# Sequence changes in a nanobody directed at acyl carrier protein

The target was acyl carrier protein from Clostridia: MVGIKGVIQLPESIFAKIKPVLEEQFIFEGELTLKTRFLEDLGADSLDIVQLLSDLEDMFDIKMPPEDLVNIQTVGDIVDYIARHTSPAQ

The starting nanobody, numbered sequentially like the target, was: QVQLVESGGGLVQSGDSLRLSCTASGRIDSGYILGWYRQAPGKRRELVADIWPGDITNYADSVKGRFTISRDNTKDTVYLQMNSLKPEDTAVYYCNAIDLYTRENYWGKGTQVTVSS

A model of the two together, with the target as the first chain:
């Protein structure tokens, strides 16, 4: 039993919200996981990525400026980014 | 607020080269993704090439090694050099610009490229 005050956003909760968005936008074989890569596994192009970013910004009420995007390769990377930028301690 | 105007399309023979240009009416800078899409009759519009901030480029598999995208921000222009053209490259080619900060997405009206065998 863990009573951690610092557990504000759970990656699993964020992933659960993102998963339907990805499933609607992309046609792919297999199961979506945090390790799924946008380019190599989903075949995302620039329009796909920008549309996804716009949807996620609206969904989570955050901004994802271009300088933050260069290190994002997987679904897990986006989940972690969102978790860091939607923390209640903003 | 950005208008995009393509030029350089035309009718060519298989094996020929063409260079497409797309000039923006407003300033485009390093915060934009610039790209070329194409649409053949009866097919979906598809990405041909794009260029991201930091000059990171991506190409469709069907054009890798034959096409080269480049940009000149001092002229607010993006280019597509198309070498070794094939009949399957026949399409309307559209210029695209995306402002990564605002997510505003701009399209040109397209330029026809026709490659005869």
């Amino acid at each position: 039993m863990v009573g951690i005050k610092g557990v504000i956003q759970l990656p699993e909760s964020i992933f659960a919200k993102i998963k339907p968005v990805l499933e609607e936008q992309f046609i792919f074989e297999g199961e979506l996981t945090l390790k799924t890569r946008f380019l190599e596994d989903l075949g995302a192009d620039s329009l796909d990525i920008v549309q996804l970013l716009s949807d996620l910004e609206d969904m989570f009420d955050i901004k994802m400026p271009p300088e933050d995007l260069v290190n994002i390769q997987t679904v897990g990377d986006i989940v972690d980014y969102i978790a860091r930028h939607t923390s209640p301690a903003q | 607020q950005v208008q995009l105007v393509e030029s350089g399309g035309g009718l060519v023979q298989s094996g020929d080269s063409l260079r497409l240009s797309c000039t923006a009416s407003g300033r485009i800078d390093s915060g934009y993704i610039l790209g070329w899409y194409r649409q053949a009759p009866g097919k979906r519009r598809e990405l041909v090439a794009d260029i991201w901030p930091g000059d990171i480029t991506n190409y469709a598999d069907s054009v890798k090694g034959r096409f080269t995208i480049s940009r000149d921000n001092t002229k607010d222009t993006v280019y597509l050099q198309m070498n070794s053209l094939k009949p399957e490259d026949t399409a309307v080619y559209y210029c695209n610009a995306i402002d990564l900060y605002t997510r505003e997405n701009y399209w040109g009206k397209g330029t026809q490229v026709t490659v005869s065998s």

All structures and binding outcomes described here were predicted by computation, and none was measured.

## 1. Position 103

The binder with R to I at position 103 was predicted to underperform the starting design. In CDR3, R103 had lain against target V50 and L53, formed a salt bridge with E57 and hydrogen-bonded to the M64 backbone. The variant could not be placed reliably, perhaps because isoleucine offers no polar group to E57.

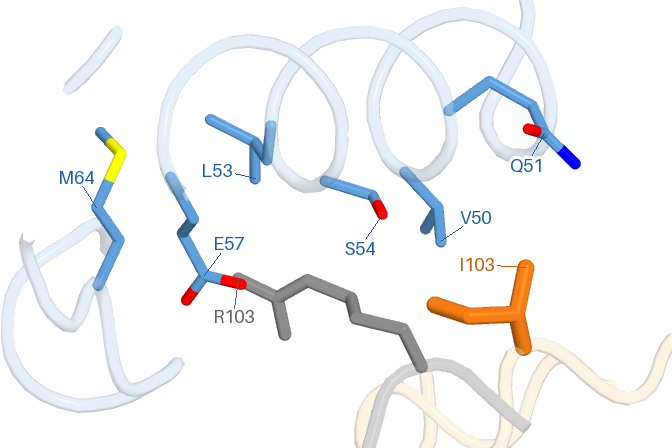
R to I at position 103, with the old side chain gray, the new one orange and target residues, including V50, L53 and E57, blue. Each close-up shows one of several predicted models, with close polar atoms joined by dashes; the text follows the consensus of the predictions, so the two can differ.

## 2. Positions 50 and 96

All told, the variant with D to K at position 50 and N to F at position 96 was predicted to bind more weakly. Binder D50 had hydrogen-bonded to target S46, while binder N96 grazed target L47. No dependable binding geometry emerged, and either larger side chain may have crowded this patch.

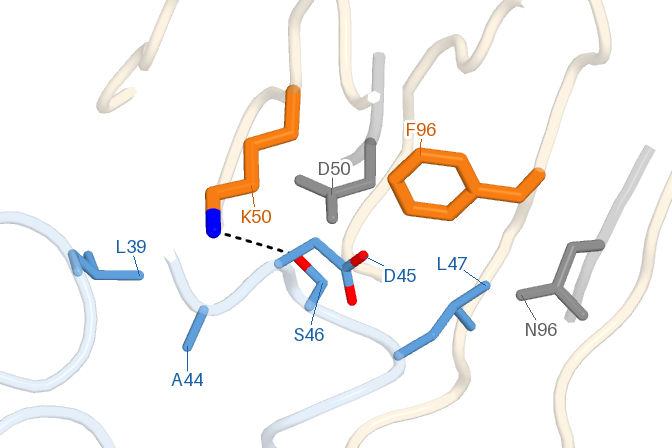
D to K at position 50 and N to F at position 96, near target D45, S46 and L47.

## 3. Positions 52 and 101

The predicted effect on affinity of W to Y at position 52 with Y to W at position 101 was beneficial. In CDR2, Y52 kept the packing against target S46 and I49, reached L39 and added a hydrogen bond to the S46 backbone. In CDR3, W101 gave up a hydrogen bond to target E67 but spread its larger ring over K63 and P65 as well as P66. Neither change could be credited alone, and both entered the current lead.

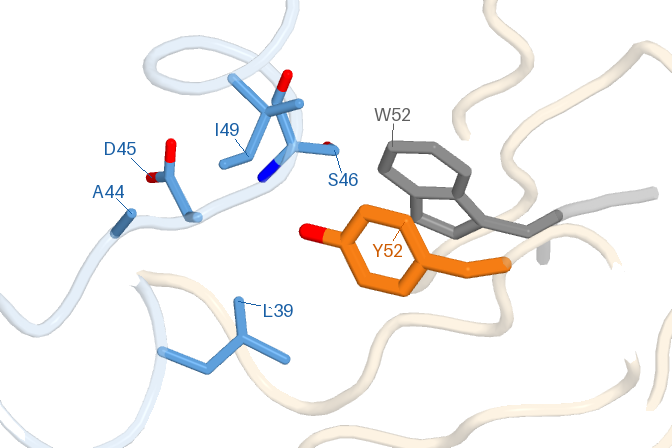
W to Y at position 52, with target L39, S46 and I49.

## 4. Position 30

The binder with S to P at position 30 fell short of the current lead in predicted binding. S30, in CDR1, had only brushed target P66, and proline made no lasting contact. So small a loss explained little, although proline may have constrained the loop unfavorably.

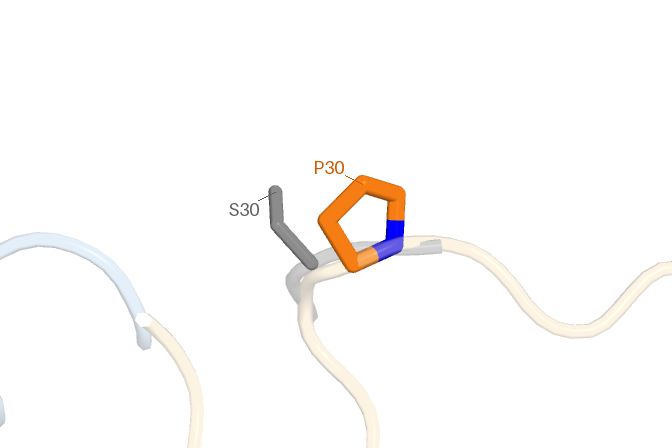
S to P at position 30, with no target residue near enough to be drawn.

## 5. Position 98

Overall, the variant with I to R at position 98 was expected to bind far more weakly. I98, in CDR3, had rested against target S46 and V50, whereas the variant gave no trustworthy complex. A long, charged side chain probably suited this largely nonpolar surface poorly.

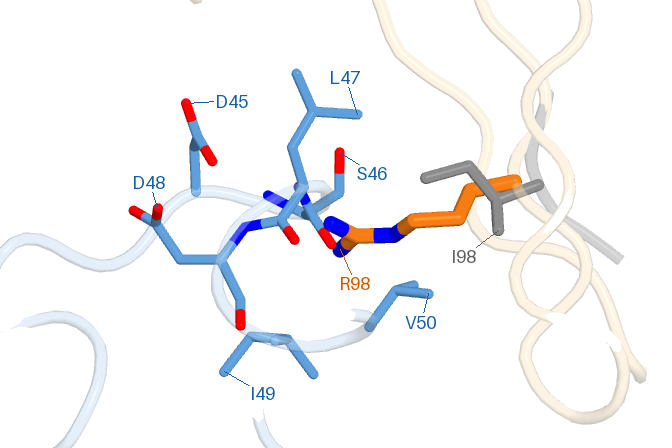
I to R at position 98, overlaid on the earlier design's pose, with target S46, L47 and V50.

## 6. Positions 58 and 101

The computed effect of N to M at position 58 with W to I at position 101 was detrimental to affinity. In CDR2, M58 retained contact with target L39 and added E40, and binder I56 gained target V70. However, binder I101 lost the tryptophan's packing against target K63, P65 and P66, while binder Y52 lost target I49 and its bond to the S46 backbone. These losses apparently outweighed the gains.

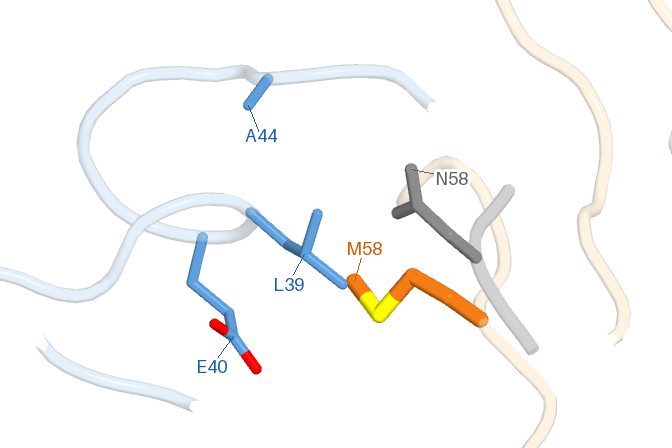
N to M at position 58, with target L39, E40 and A44.

## 7. Positions 100 and 101

The binder with L to T at position 100 and W to I at position 101 was predicted to trail the current lead. Binder T100 kept target L69 but lost P66, and binder I101 kept P66 but lost K63 and P65. New contacts from binder P53 and I56 to target P66 and V70, respectively, seemingly did not compensate for the smaller CDR3 side chains.

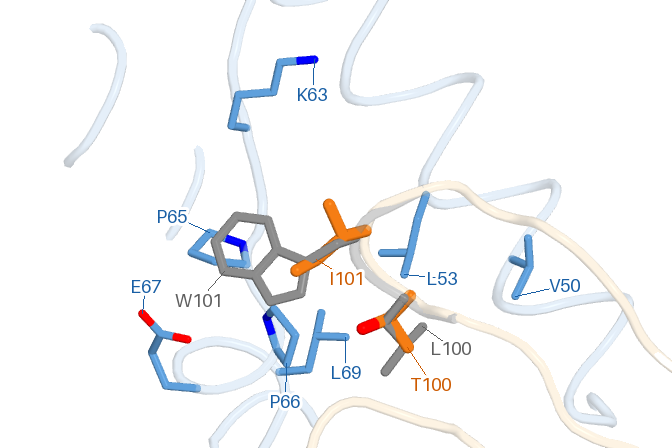
L to T at position 100 and W to I at position 101, with target K63, P65, P66 and L69.

## 8. Position 56

On balance, the variant with I to K at position 56 was predicted to bind about as strongly as the current lead. Binder I56 had scarcely reached target V70; lysine lay against target L39 and formed a salt bridge with E40. Meanwhile, binder R103 lost target L53, possibly offsetting the gain. The change was not retained.

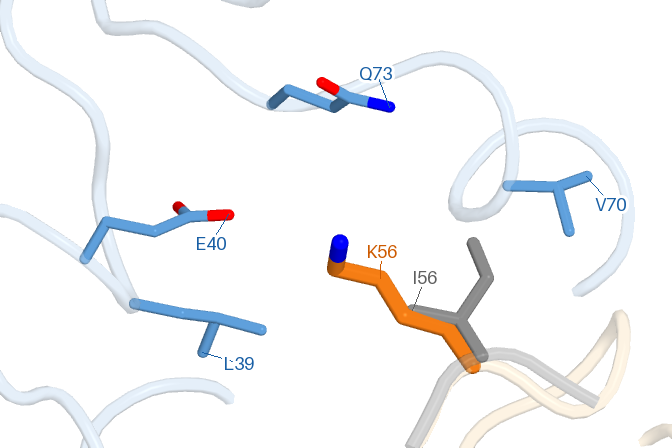
I to K at position 56, with target L39, E40 and V70.

## 9. Positions 50 and 105

The expected effect on affinity of D to S at position 50 with N to I at position 105 was strongly beneficial. Binder D50 had packed against target S46 and bonded to its backbone, whereas serine hardly met it. In CDR3, I105 turned a glancing contact with target L47 into hydrophobic packing. That packing, the removal of a negative charge near target D45, or both could have been responsible. This variant became the current lead.

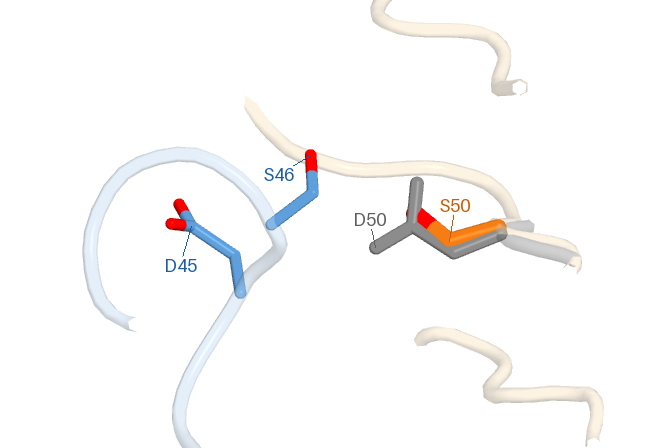
D to S at position 50, with target D45 and S46.

## 10. Positions 50 and 105

The binder with S to N at position 50 and I to R at position 105 was predicted to underperform the current lead. Unlike serine, binder N50 hydrogen-bonded to both the backbone and side chain of target S46. Binder R105 still lay against target L47, which binder I98 now also reached. The contacts did not explain the decline, though a charge beside that leucine may have been costly.

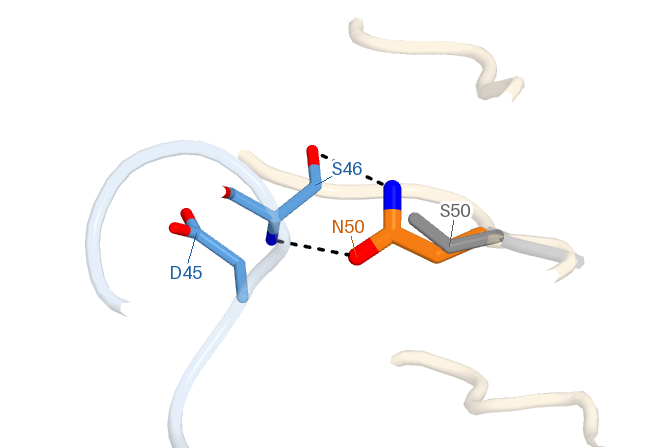
S to N at position 50, with target D45 and S46.

## 11. Position 98

All told, the variant with I to L at position 98 was computed to bind far more weakly. Isoleucine had fitted against target S46 and V50, but leucine yielded no reliable arrangement. Because the two share size and hydrophobicity, the result suggested that the site depended on isoleucine's shape, which branches closer to the backbone.

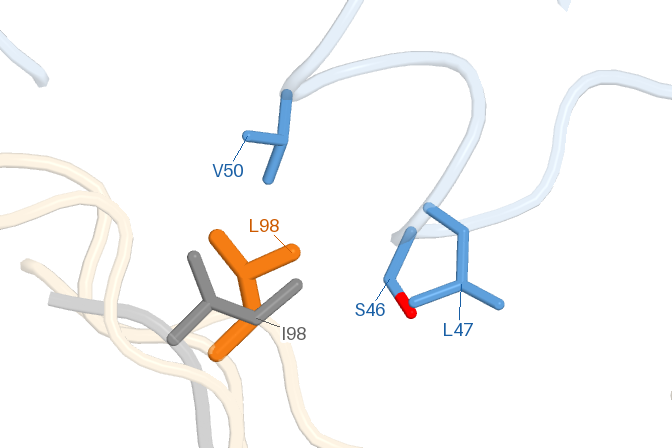
I to L at position 98, with target S46, L47 and V50.

## 12. Positions 53 and 103

The modelled effect on affinity of P to F at position 53 with R to K at position 103 was unfavorable. In CDR2, proline had skimmed target P66 and V70, and phenylalanine packed against both and L69. Binder K103 preserved the contacts with target V50 and L53 and the E57 salt bridge. Binder I98 gained target L47, while binder Y52 lost target L39. These contacts offered no clear explanation.

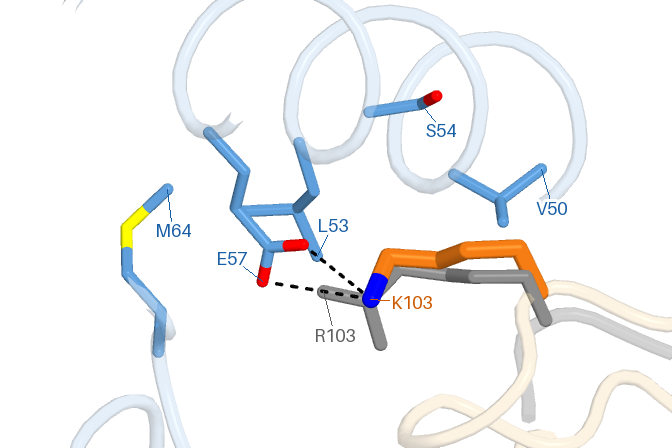
R to K at position 103, with target V50, L53 and E57.

## 13. Positions 53 and 101

The binder with P to F at position 53 and W to Y at position 101 fell far below the current lead in predicted affinity. Binder P53 had lightly touched target P66 and V70, and binder W101 had covered target P65 and P66. The variant's placement was uncertain; reshaping two contacts around target P66 together may have spoiled the fit.

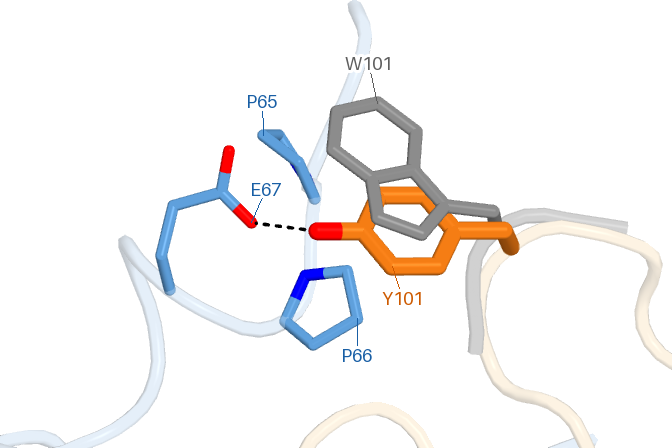
W to Y at position 101, with target P65, P66 and E67.

## 14. Position 103

Overall, the variant with R to N at position 103 was predicted to bind more strongly. Asparagine kept target V50, lost L53 and replaced the E57 salt bridge with a hydrogen bond. The backbones of binder L100 and W101 gained hydrogen bonds to target K63, and binder I105 reached target V50, although binder Y52 lost target L39. The shorter polar side chain may have let CDR3 settle closer while still engaging target E57. The change joined the current lead.

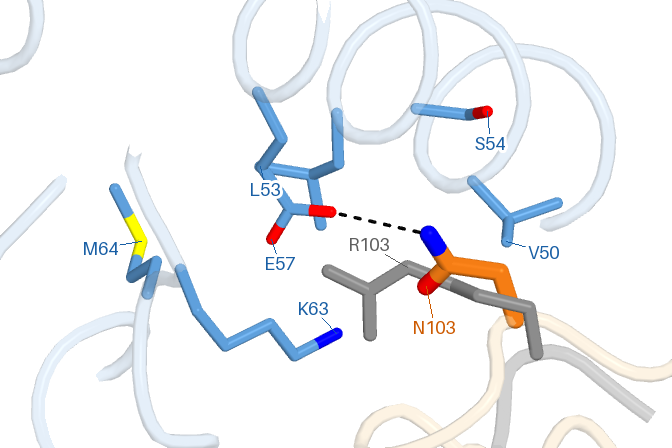
R to N at position 103, with target V50, E57 and K63.

## 15. Positions 52 and 53

The predicted effect on affinity of Y to V at position 52 with P to M at position 53 was severely detrimental. Binder Y52 had packed against target S46 and I49 and bonded to the S46 backbone, while binder P53 met target P66. No convincing complex formed, plausibly in part because valine lacks tyrosine's reach and hydroxyl.

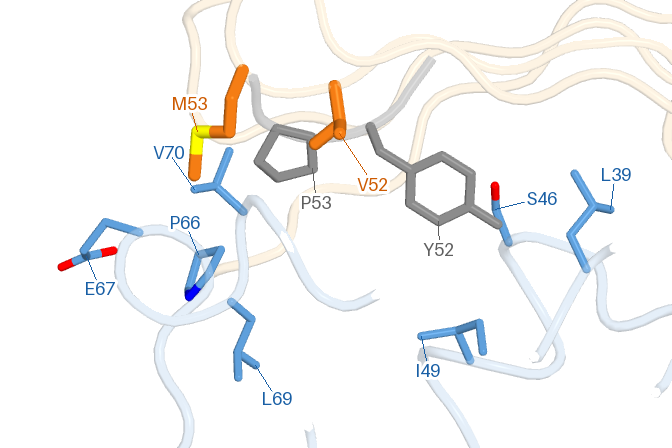
Y to V at position 52 and P to M at position 53, with target S46, I49 and P66.

## 16. Positions 31 and 100

The binder with G to D at position 31 and L to T at position 100 was expected to underperform the current lead by a wide margin. G31, in CDR1, had grazed target P66; binder L100 had packed against that proline and bonded through its backbone to target K63. The variant lacked a reliable placement, possibly reflecting added charge or reduced hydrophobic surface beside the proline.

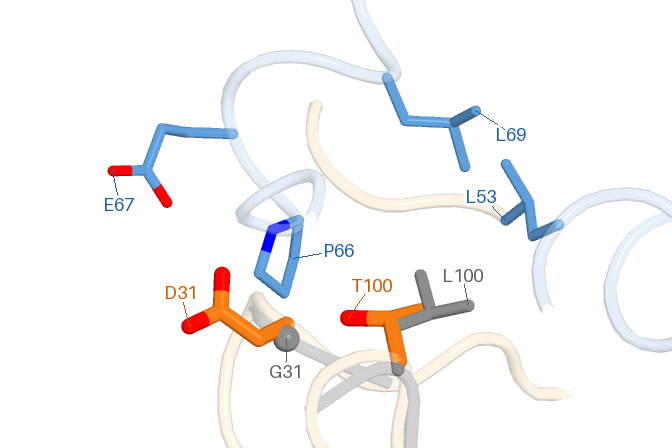
G to D at position 31 and L to T at position 100, overlaid on the earlier design's pose, with target P66, E67 and L69.

## 17. Positions 50 and 100

In sum, the variant with S to M at position 50 and L to F at position 100 was predicted to bind much more weakly. Binder S50 had just reached target S46, and binder L100 had engaged target K63 and P66. The new contacts could not be established, but either bulkier residue may have exceeded the available room.

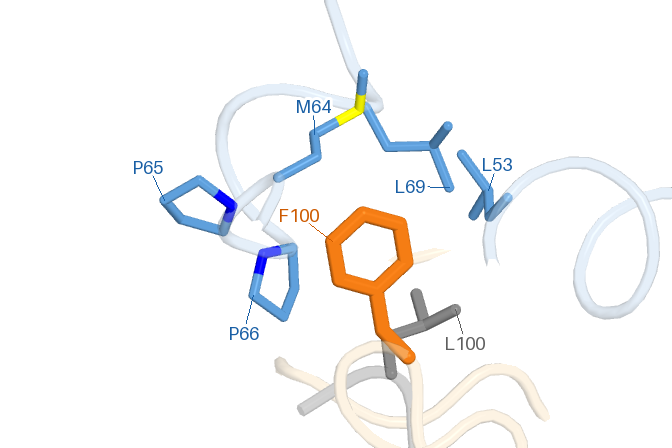
L to F at position 100, overlaid on the earlier design's pose, with target L53, P66 and L69.

## 18. Positions 52 and 98

The computed effect on affinity of Y to N at position 52 with I to E at position 98 was highly unfavorable. Both original residues had contacted target S46, with the tyrosine also covering I49 and the isoleucine V50. No credible binding mode remained, probably because polar replacements could not supply that packing.

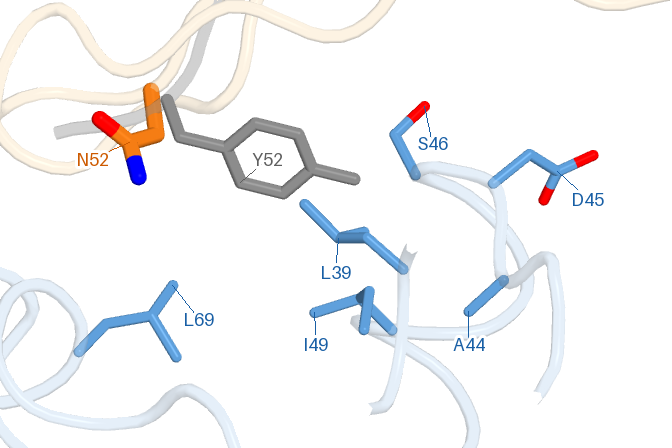
Y to N at position 52, overlaid on the earlier design's pose, with target S46 and I49.

## 19. Positions 33 and 50

The binder with I to P at position 33 and S to G at position 50 was predicted to lag far behind the current lead. I33, in CDR1, had rested on target S46, which binder S50 only brushed. The variant could not be positioned with confidence. Proline and glycine both alter backbone preferences, so either may have disturbed the surface holding that target serine.

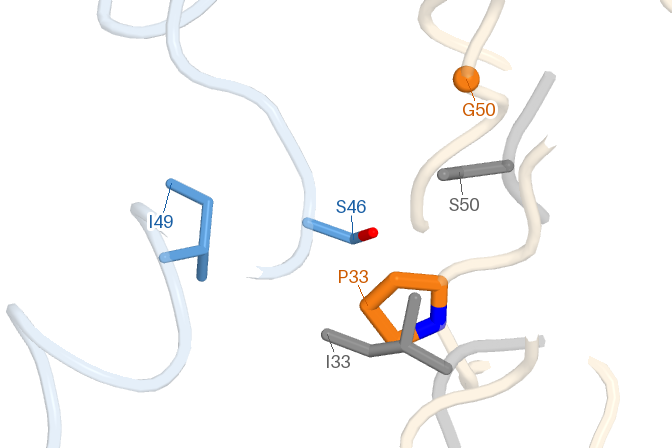
I to P at position 33 and S to G at position 50, with target S46 and I49.

## What the predictions favored

Variant 14 was the best design, with far stronger predicted binding than the start. It carried S50, Y52, W101, N103 and I105: QVQLVESGGGLVQSGDSLRLSCTASGRIDSGYILGWYRQAPGKRRELVASIYPGDITNYADSVKGRFTISRDNTKDTVYLQMNSLKPEDTAVYYCNAIDLWTNEIYWGKGTQVTVSS

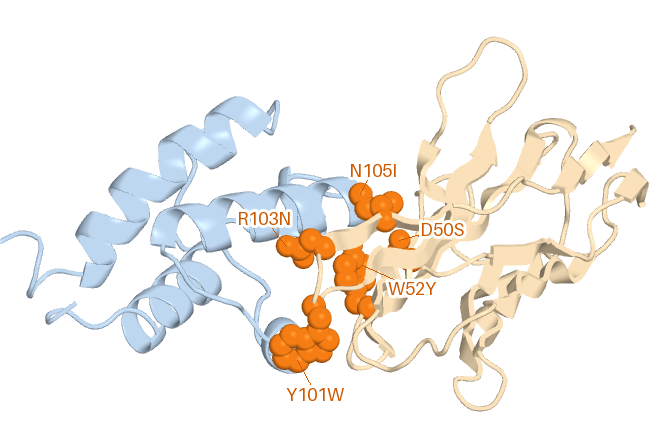
The final complex, with the target pale blue, the binder pale orange and side chains that differ from the start as orange spheres.

The predictions favored a binder that enclosed target S46 and covered the neighboring L47, I49 and V50. Binder I33, Y37, Y52 and I98 surrounded the serine, with both tyrosines supplying hydrogen bonds. Framework Y37 and W107 joined I105 against target L47, while the binder's own L47 met target D45 and its N58 engaged target L39 and A44. Along CDR3, L100 and W101 covered target P66 and bonded to K63.

Single changes gave the clearest preferences: isoleucine at binder position 98, and a short polar residue at 103 able to bond with target E57. Paired changes suggested, less securely, serine at 50, tyrosine at 52, proline at 53, leucine at 100, tryptophan at 101 and a hydrophobic residue at 105. The predictions argued against charge or even altered branching at 98 and proline at 30, and probably against bulk at 50 or smaller residues at 52, 100 and 101. Extra hydrogen bonds or salt bridges did not by themselves ensure better predicted affinity.